Client: The target is a secreted protein with this sequence: MSRLLFLDVDGVLIPFGGPSGHRHRTFLPAPPPDADNPLLARADPAQGARLLALGCELVWATTWGEEANVSLAPRLGLPPLPVLDEPDRDEPDRDDPDRGAQAGLQWKTEPIVLHAAGRPFVWLDDEIGVADRRWVAAHHPGPALLHVVDPVRGLGEDDLGAIRAEIRGWPAGP

The starting minibinder is: MSEEERRARARQKRLFLPYKKILRFEGATVEDFPLEVKIFFADGKLVATIPRYTPEFYHQLDAALLRIRREQ

Co-folded model of the target and the binder:
Amino acid sequence: MSRLLFLDVDGVLIPFGGPSGHRHRTFLPAPPPDADNPLLARADPAQGARLLALGCELVWATTWGEEANVSLAPRLGLPPLPVLDEPDRDEPDRDDPDRGAQAGLQWKTEPIVLHAAGRPFVWLDDEIGVADRRWVAAHHPGPALLHVVDPVRGLGEDDLGAIRAEIRGWPAGP
Amino acid sequence: MSEEERRARARQKRLFLPYKKILRFEGATVEDFPLEVKIFFADGKLVATIPRYTPEFYHQLDAALLRIRREQ
């Protein structure tokens, strides 16, 4: 069975934060003029190839939802990817920081384990915490790498190297 | 409200979540109302009142973020 990689966008493919005065790098080519989202300029077009080279089946695990396939995947040179199921709601604010400190389990965690269905997986995200790790350990029978990315830098070569090293150590498939 | 309109509003709300996450990481306060978003500096001064569901929404969010990073 192929390995899965659950891919966040914010903090992973689109860096943010950092010291006052830090300017996040933007990449050419510029996003299309009809793009709605100025953050797209921060996404490195070469990143898709690096992700594909990991040899994992990629899945969007992001509040961007299908918009990731509309505007981000083409920029990165990725094909349309499956999008992790998000709980049905009219208001997007259940996972919203505004609803008080929603410590503990991310909305993504249970859907990731359900989607994986025992397959080895990597999860790239800037906000993986103890509750998420505990839940995966309790409910996922196979290998999993929950890899935290520094949101200021976004996904970099050190991250990719760590992922490759971990996957190499996983049991060989059937 | 039409099904297409409902979908368009849901899409805009999804795009707002990345900006809300980033703004709060920068220490801003974000007040989320049905027809507008209000953004405040960490000290409580108003940065912007941004009408939702307009073509300018995302660019106004980006401008507010840049202002917070520059002036805060």
């Amino acid at each position: 069975m192929s390995r899965l990689l659950f891919l966040d966008v914010d903090g992973v493919l689109i860096p943010f934060g950092g010291p006052s005065g830090h300017r996040h790098r933007t990449f050419l080519p510029a996003p299309p003029p009809d793009a709605d989202n100025p953050l797209l300029a921060r996404a490195d077009p070469a990143q898709g190839a690096r992700l594909l080279a990991l040899g994992c089946e990629l899945v969007w695990a992001t509040t961007w939802g299908e918009e990731a396939n509309v505007s981000l995947a083409p920029r990165l040179g990725l094909p349309p990817l499956p999008v992790l199921d998000e709980p049905d709601r009219d208001e997007p604010d259940r996972d919203d920081p505004d609803r008080g400190a929603q410590a503990g389990l991310q909305w993504k965690t249970e859907p990731i384990v359900l989607h994986a269905a025992g397959r080895p997986f990597v999860w790239l995200d800037d906000e993986i915490g103890v509750a998420d790790r505990r839940w995966v350990a309790a409910h996922h029978p196979g290998p999993a790498l929950l890899h935290v990315v520094d949101p200021v830098r976004g996904l970099g070569e050190d991250d990719l190297g760590a992922i490759r090293a971990e996957i190499r150590g996983w049991p060989a498939g059937p | 409200m039409s099904e297409e309109e409902r979908r368009a509003r849901a899409r805009q709300k999804r795009l707002f979540l990345p900006y809300k996450k980033i703004l709060r990481f920068e220490g801003a306060t974000v007040e989320d109302f049905p027809l507008e978003v209000k953004i405040f500096f960490a000290d409580g001064k108003l940065v912007a009142t941004i009408p939702r569901y307009t073509p300018e929404f995302y660019h106004q969010l980006d401008a507010a973020l840049l202002r917070i990073r520059r002036e805060q």

Consultant: Every structure and binding outcome here comes from computation rather than experiment.

Client: How does the variant with lysine in place of the binder's Leu15 compare with the parent sequence, the best design so far?

Consultant: Its predicted affinity falls short. Leu15 rests against target Glu67, while the lysine variant cannot be placed reliably. The spot may need a nonpolar surface more than an opposite charge.

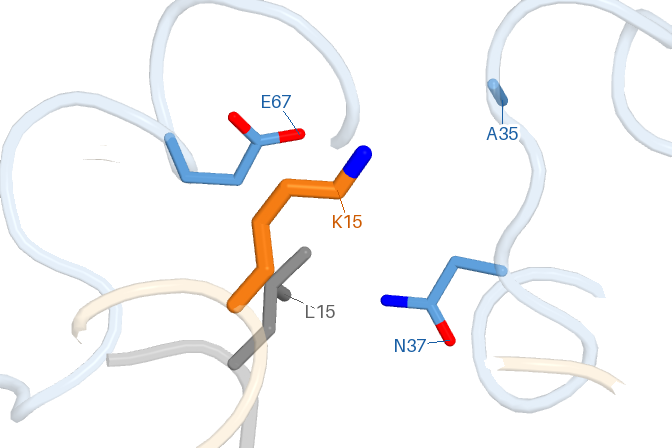
Lysine (orange) in place of Leu15 (gray), with target Ala35, Asn37 and Glu67 in blue. Only one of the repeated predictions is pictured each time, with dashes for its possible hydrogen bonds; the text counts only contacts that most of the models share.

Client: Does glutamate in place of Lys13 hurt binding?

Consultant: No, predicted binding is essentially unchanged. Lys13 only grazes target Pro92, and glutamate makes no lasting contact, so little seems to be at stake.

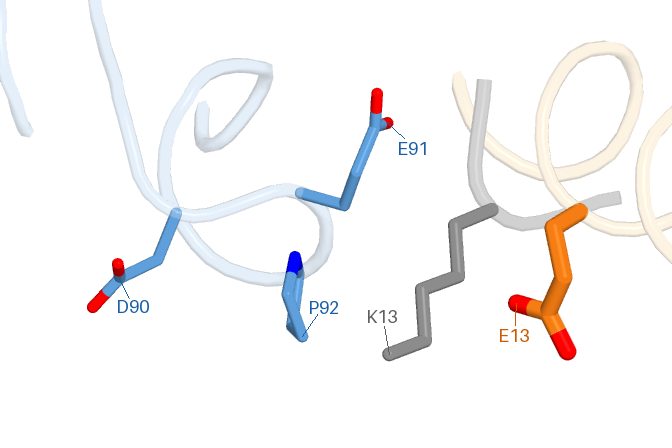
Glutamate in place of Lys13, with target Asp90, Glu91 and Pro92.

Client: Is lysine in place of Arg11 expected to enhance or reduce affinity?

Consultant: It is expected to do neither. Lysine keeps arginine's packing and salt bridge with target Glu67 and adds a bridge to target Asp36. Either positive side chain appears to serve.

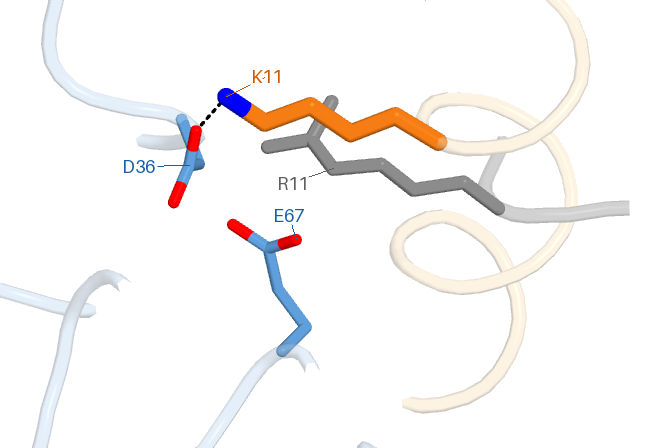
Lysine in place of Arg11, with target Asp36 and Glu67.

Client: Would arginine in place of His59 be a gain or a loss?

Consultant: Neither, as modelled. Histidine brushes target Pro38 and arginine brushes target Asp36, so the contact stays marginal.

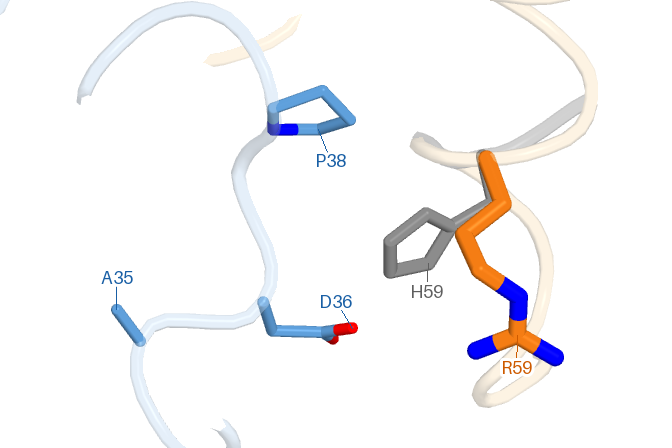
Arginine in place of His59, with target Ala35, Asp36 and Pro38.

Client: Is aspartate in place of Lys13 a downgrade?

Consultant: No, it is predicted to be a lateral move. The faint touch on target Pro92 goes, and aspartate, like glutamate, finds no stable partner.

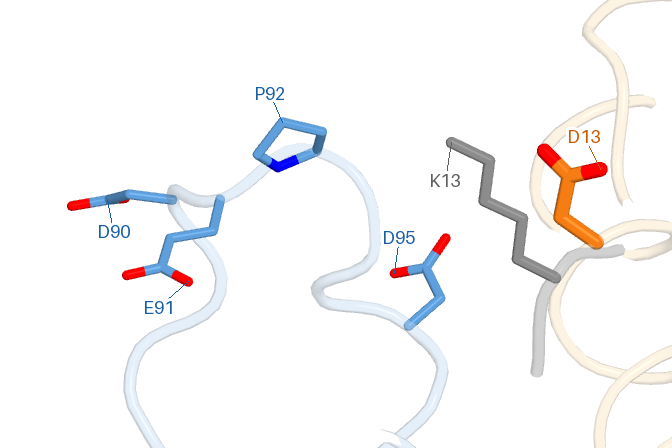
Aspartate in place of Lys13, with target Asp90, Glu91, Pro92 and Asp95.

Client: With valine in place of Ile22, is binding stronger or weaker?

Consultant: Much weaker, by prediction. Ile22 nestles against target Phe16 and Leu39. Valine, a carbon smaller, may underfill that hydrophobic patch, though this variant's placement is too uncertain to tell.

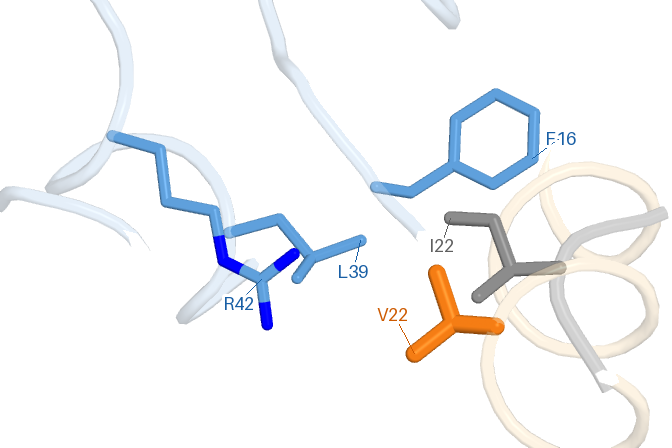
Valine in place of Ile22, with target Phe16, Leu39 and Arg42.

Client: How does phenylalanine in place of Tyr19 compare with the parent sequence?

Consultant: It falls short in computed affinity. Tyr19 lies against target Leu39, and the variant has no dependable bound arrangement. Only the hydroxyl is removed, which suggests that it matters.

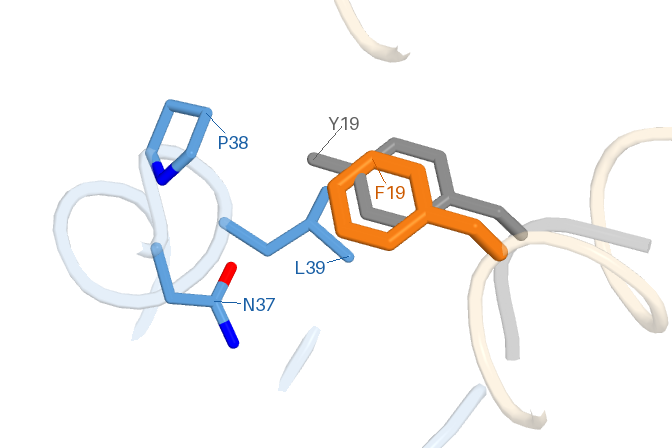
Phenylalanine in place of Tyr19, with target Asn37, Pro38 and Leu39.

Client: Does valine in place of Tyr19 hurt binding?

Consultant: Yes, it is predicted to hurt badly, again with no trustworthy placement. Valine lacks both hydroxyl and ring, so it probably also gives up the packing against target Leu39.

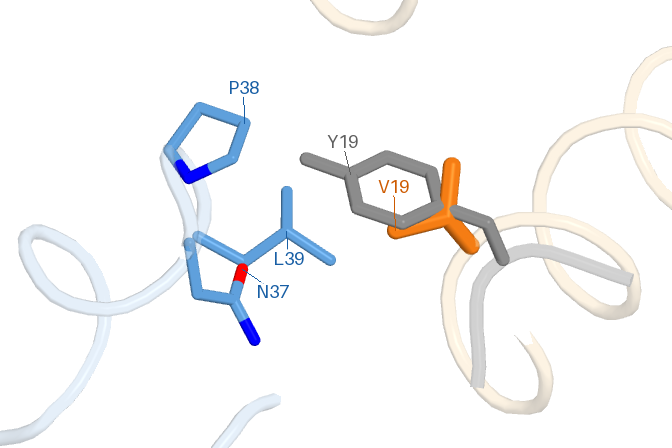
Valine in place of Tyr19, with target Asn37, Pro38 and Leu39.

Client: Should leucine in place of Tyr58 enhance or reduce affinity?

Consultant: It is expected to enhance it greatly, and this variant becomes the parent sequence. On the second helix, tyrosine leans on target Asp36, whereas leucine meets target Asn37. Binder His59 gains a hydrogen bond to Asp36, and binder Arg11 bonds to the backbone of target Ala35. The smaller side chain may let the binder settle more snugly.

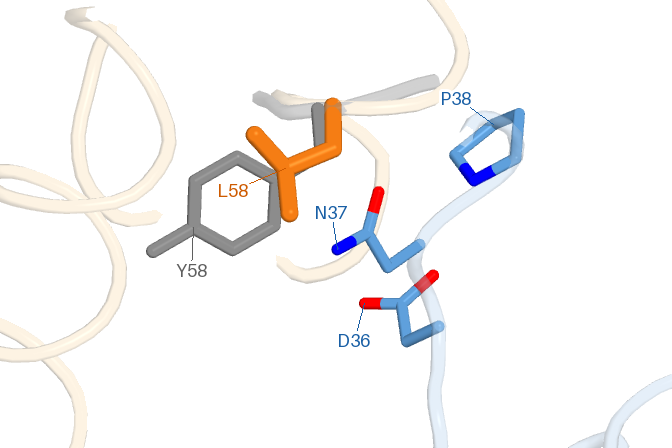
Leucine in place of Tyr58, with target Asp36, Asn37 and Pro38.

Client: Would isoleucine in place of Leu65 be a gain or a loss?

Consultant: A predicted gain, and it is carried forward. Leucine skims target Arg42 and isoleucine holds no steady contact, so the effect looks indirect. Binder Tyr19 gains hydrogen bonds to target Asn37 and the Leu39 backbone, and binder Arg14 now presses against target Thr63. Binder His59 loses its bond to target Asp36.

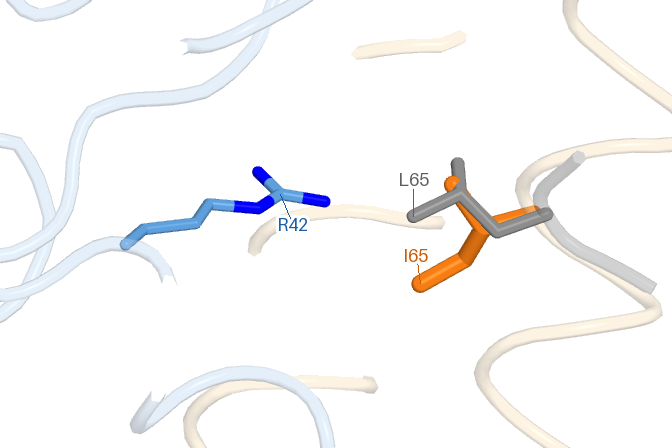
Isoleucine in place of Leu65, with target Arg42.

Client: Is glutamine in place of Arg69 a downgrade from this parent sequence?

Consultant: Yes, a large predicted downgrade. Arg69 hydrogen-bonds to the target's loop backbone at Gly17, Gly18, Pro19 and His22, while glutamine only grazes Ser20, Gly21 and His22. Contacts gained between binder Leu17 and target Asp96, and binder Lys20 and target Asp98, apparently do not compensate.

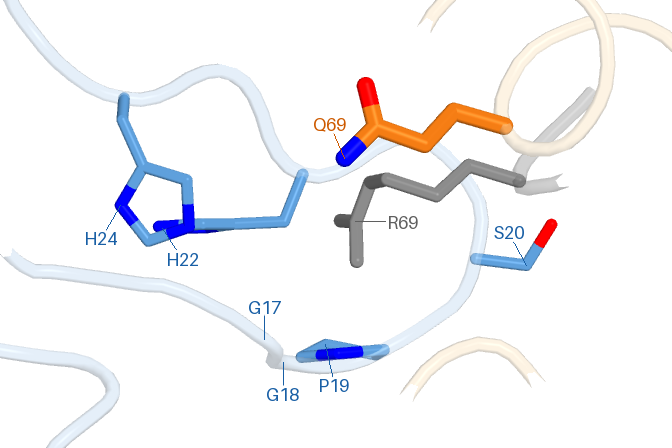
Glutamine in place of Arg69, with target Gly17, Gly18, Pro19 and His22.

Client: Does methionine in place of Arg14 hurt binding?

Consultant: Yes, modelled binding suffers greatly. Arg14 forms a salt bridge with target Glu86, bonds to the target's Thr63 backbone and lies against Thr63 and Trp64. Methionine keeps only the Trp64 contact, suggesting that arginine's charged tip does the important work.

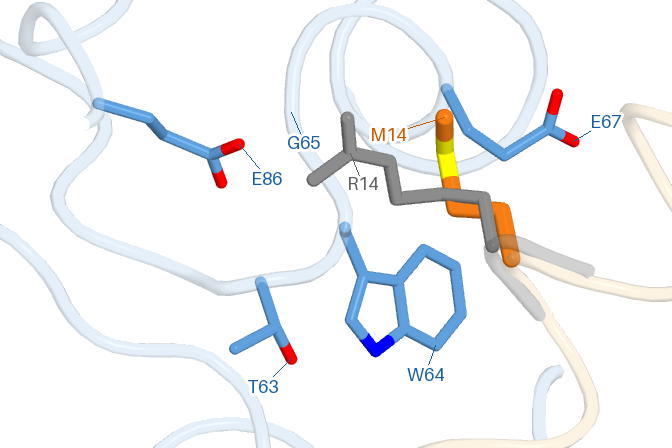
Methionine in place of Arg14, with target Thr63, Trp64 and Glu86.

Client: Is glutamate in place of Asp32 expected to enhance or reduce affinity?

Consultant: Neither is expected. At this strand position, neither acid makes a persistent contact with the target.

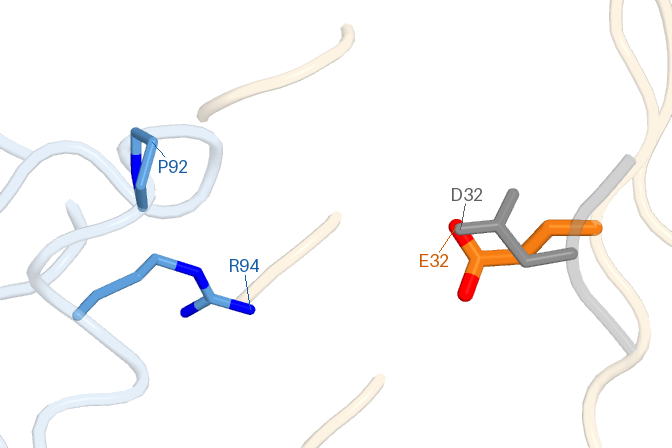
Glutamate in place of Asp32, with target Pro92 and Arg94.

Client: Would serine in place of Tyr19 be a gain or a loss?

Consultant: A heavy computed loss, with no reliable bound structure. In the parent sequence, Tyr19 packs against target Leu39 and bonds to its backbone and to target Asn37. Serine has a hydroxyl but presumably lacks the reach and bulk.

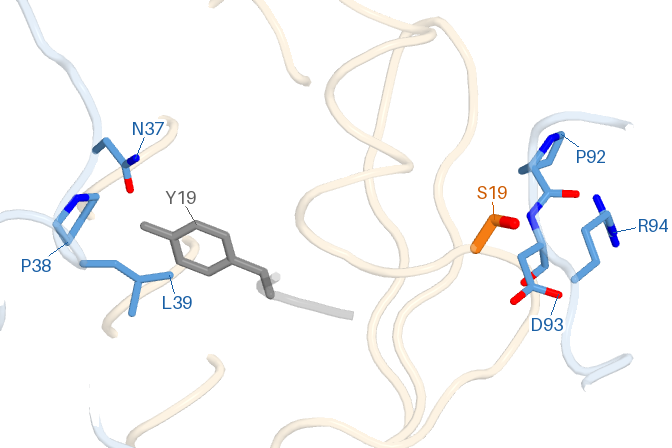
Serine in place of Tyr19, overlaid on the parent sequence's pose, with target Asn37, Pro38 and Leu39.

Client: Should leucine in place of Glu26 be considered a downgrade?

Consultant: No, a predicted upgrade, and it joins the parent sequence. Glutamate hardly reaches target Gly17, while leucine sits against target Pro19, whose nonpolar ring plausibly suits it. Binder Pro18 gains contact with target Leu39, and binder Phe25 leaves target Gly17. Binder Lys21 trades salt bridges with target Asp126 and Glu127 for Asp10 and Asp95.

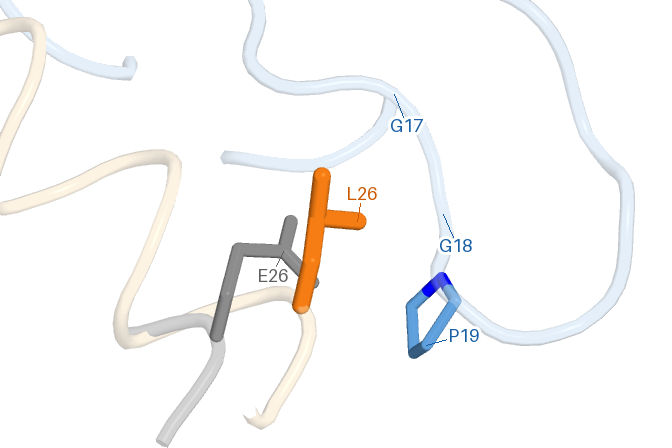
Leucine in place of Glu26, with target Gly17, Gly18 and Pro19.

Client: On this parent sequence, does valine in place of Ile22 make binding stronger or weaker?

Consultant: Weaker, as modelled. Valine keeps target Phe16 but loses Leu39, consistent with an underfilled patch. Binder Asp62 gains a salt bridge to target Arg42, but binder Lys21 and Arg69 lose their links to target Asp95 and His22, respectively.

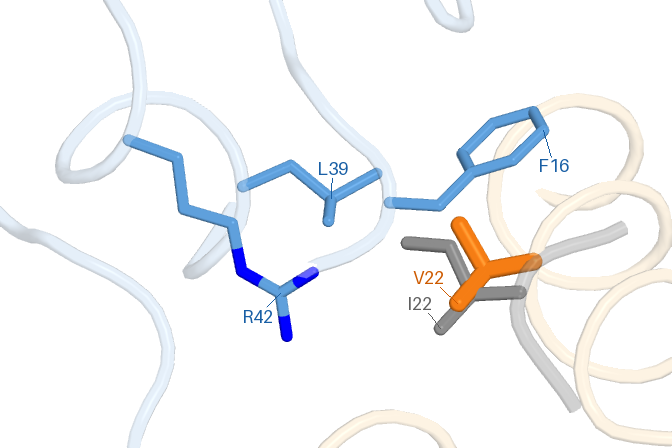
Valine in place of Ile22, with target Phe16, Leu39 and Arg42.

Client: How does glycine in place of Arg69 compare with the parent sequence?

Consultant: It matches closely in predicted affinity, and the edit is not kept. Arginine's backbone bonds to target Gly18 and His22 vanish, as does its packing against target Arg23, while binder Leu26 picks up target Gly18. The contacts do not explain why glycine is tolerated and glutamine is not, although the parent sequences differ at position 26.

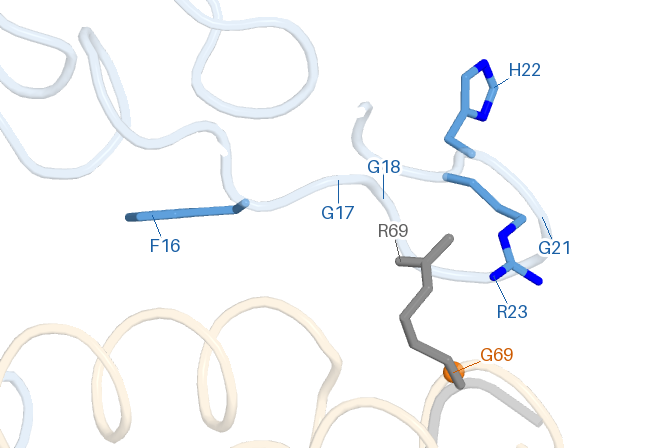
Glycine in place of Arg69, with target Gly18, His22 and Arg23.

Client: Which variant ranks highest overall?

Consultant: The one combining leucine in place of Tyr58, isoleucine in place of Leu65 and leucine in place of Glu26. It is predicted to bind far better than the start, with a confidently modelled interface. Its sequence is: MSEEERRARARQKRLFLPYKKILRFLGATVEDFPLEVKIFFADGKLVATIPRYTPEFLHQLDAAILRIRREQ

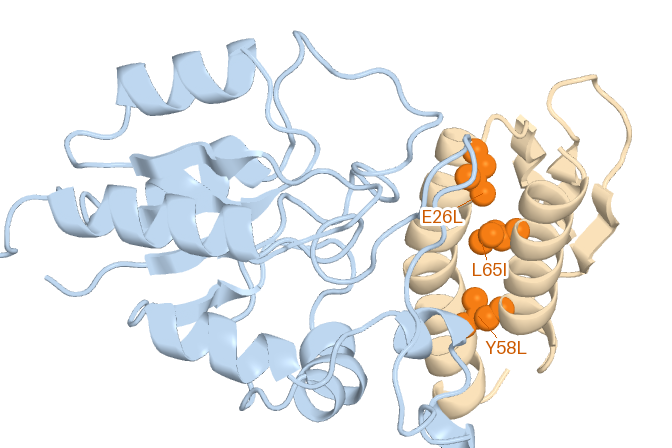
The whole final complex, with the target pale blue, the binder pale orange and the changed side chains as orange spheres.

Client: What does this target want from a binder?

Consultant: The predictions favor a first helix with a largely nonpolar face, where Leu15, Pro18, Tyr19, Ile22, Phe25 and Leu26 cover the target's Trp64, Leu39, Phe16 and Pro19. Position 19 appears to need both ring and hydroxyl. Around that face, binder Arg11, Arg14, Lys20, Lys21 and Arg24 pair with the target's acidic residues, and lysine serves about as well at 11. On the second helix, leucine is favored at 58 and isoleucine at 65, while Arg69 bonds to a target loop but seems dispensable in the final design. Binder positions 13, 32 and 59 tolerate the edits tried.

The predictions argue against lysine at 15, methionine at 14, valine at 22, glutamine at 69, and phenylalanine, valine or serine at 19.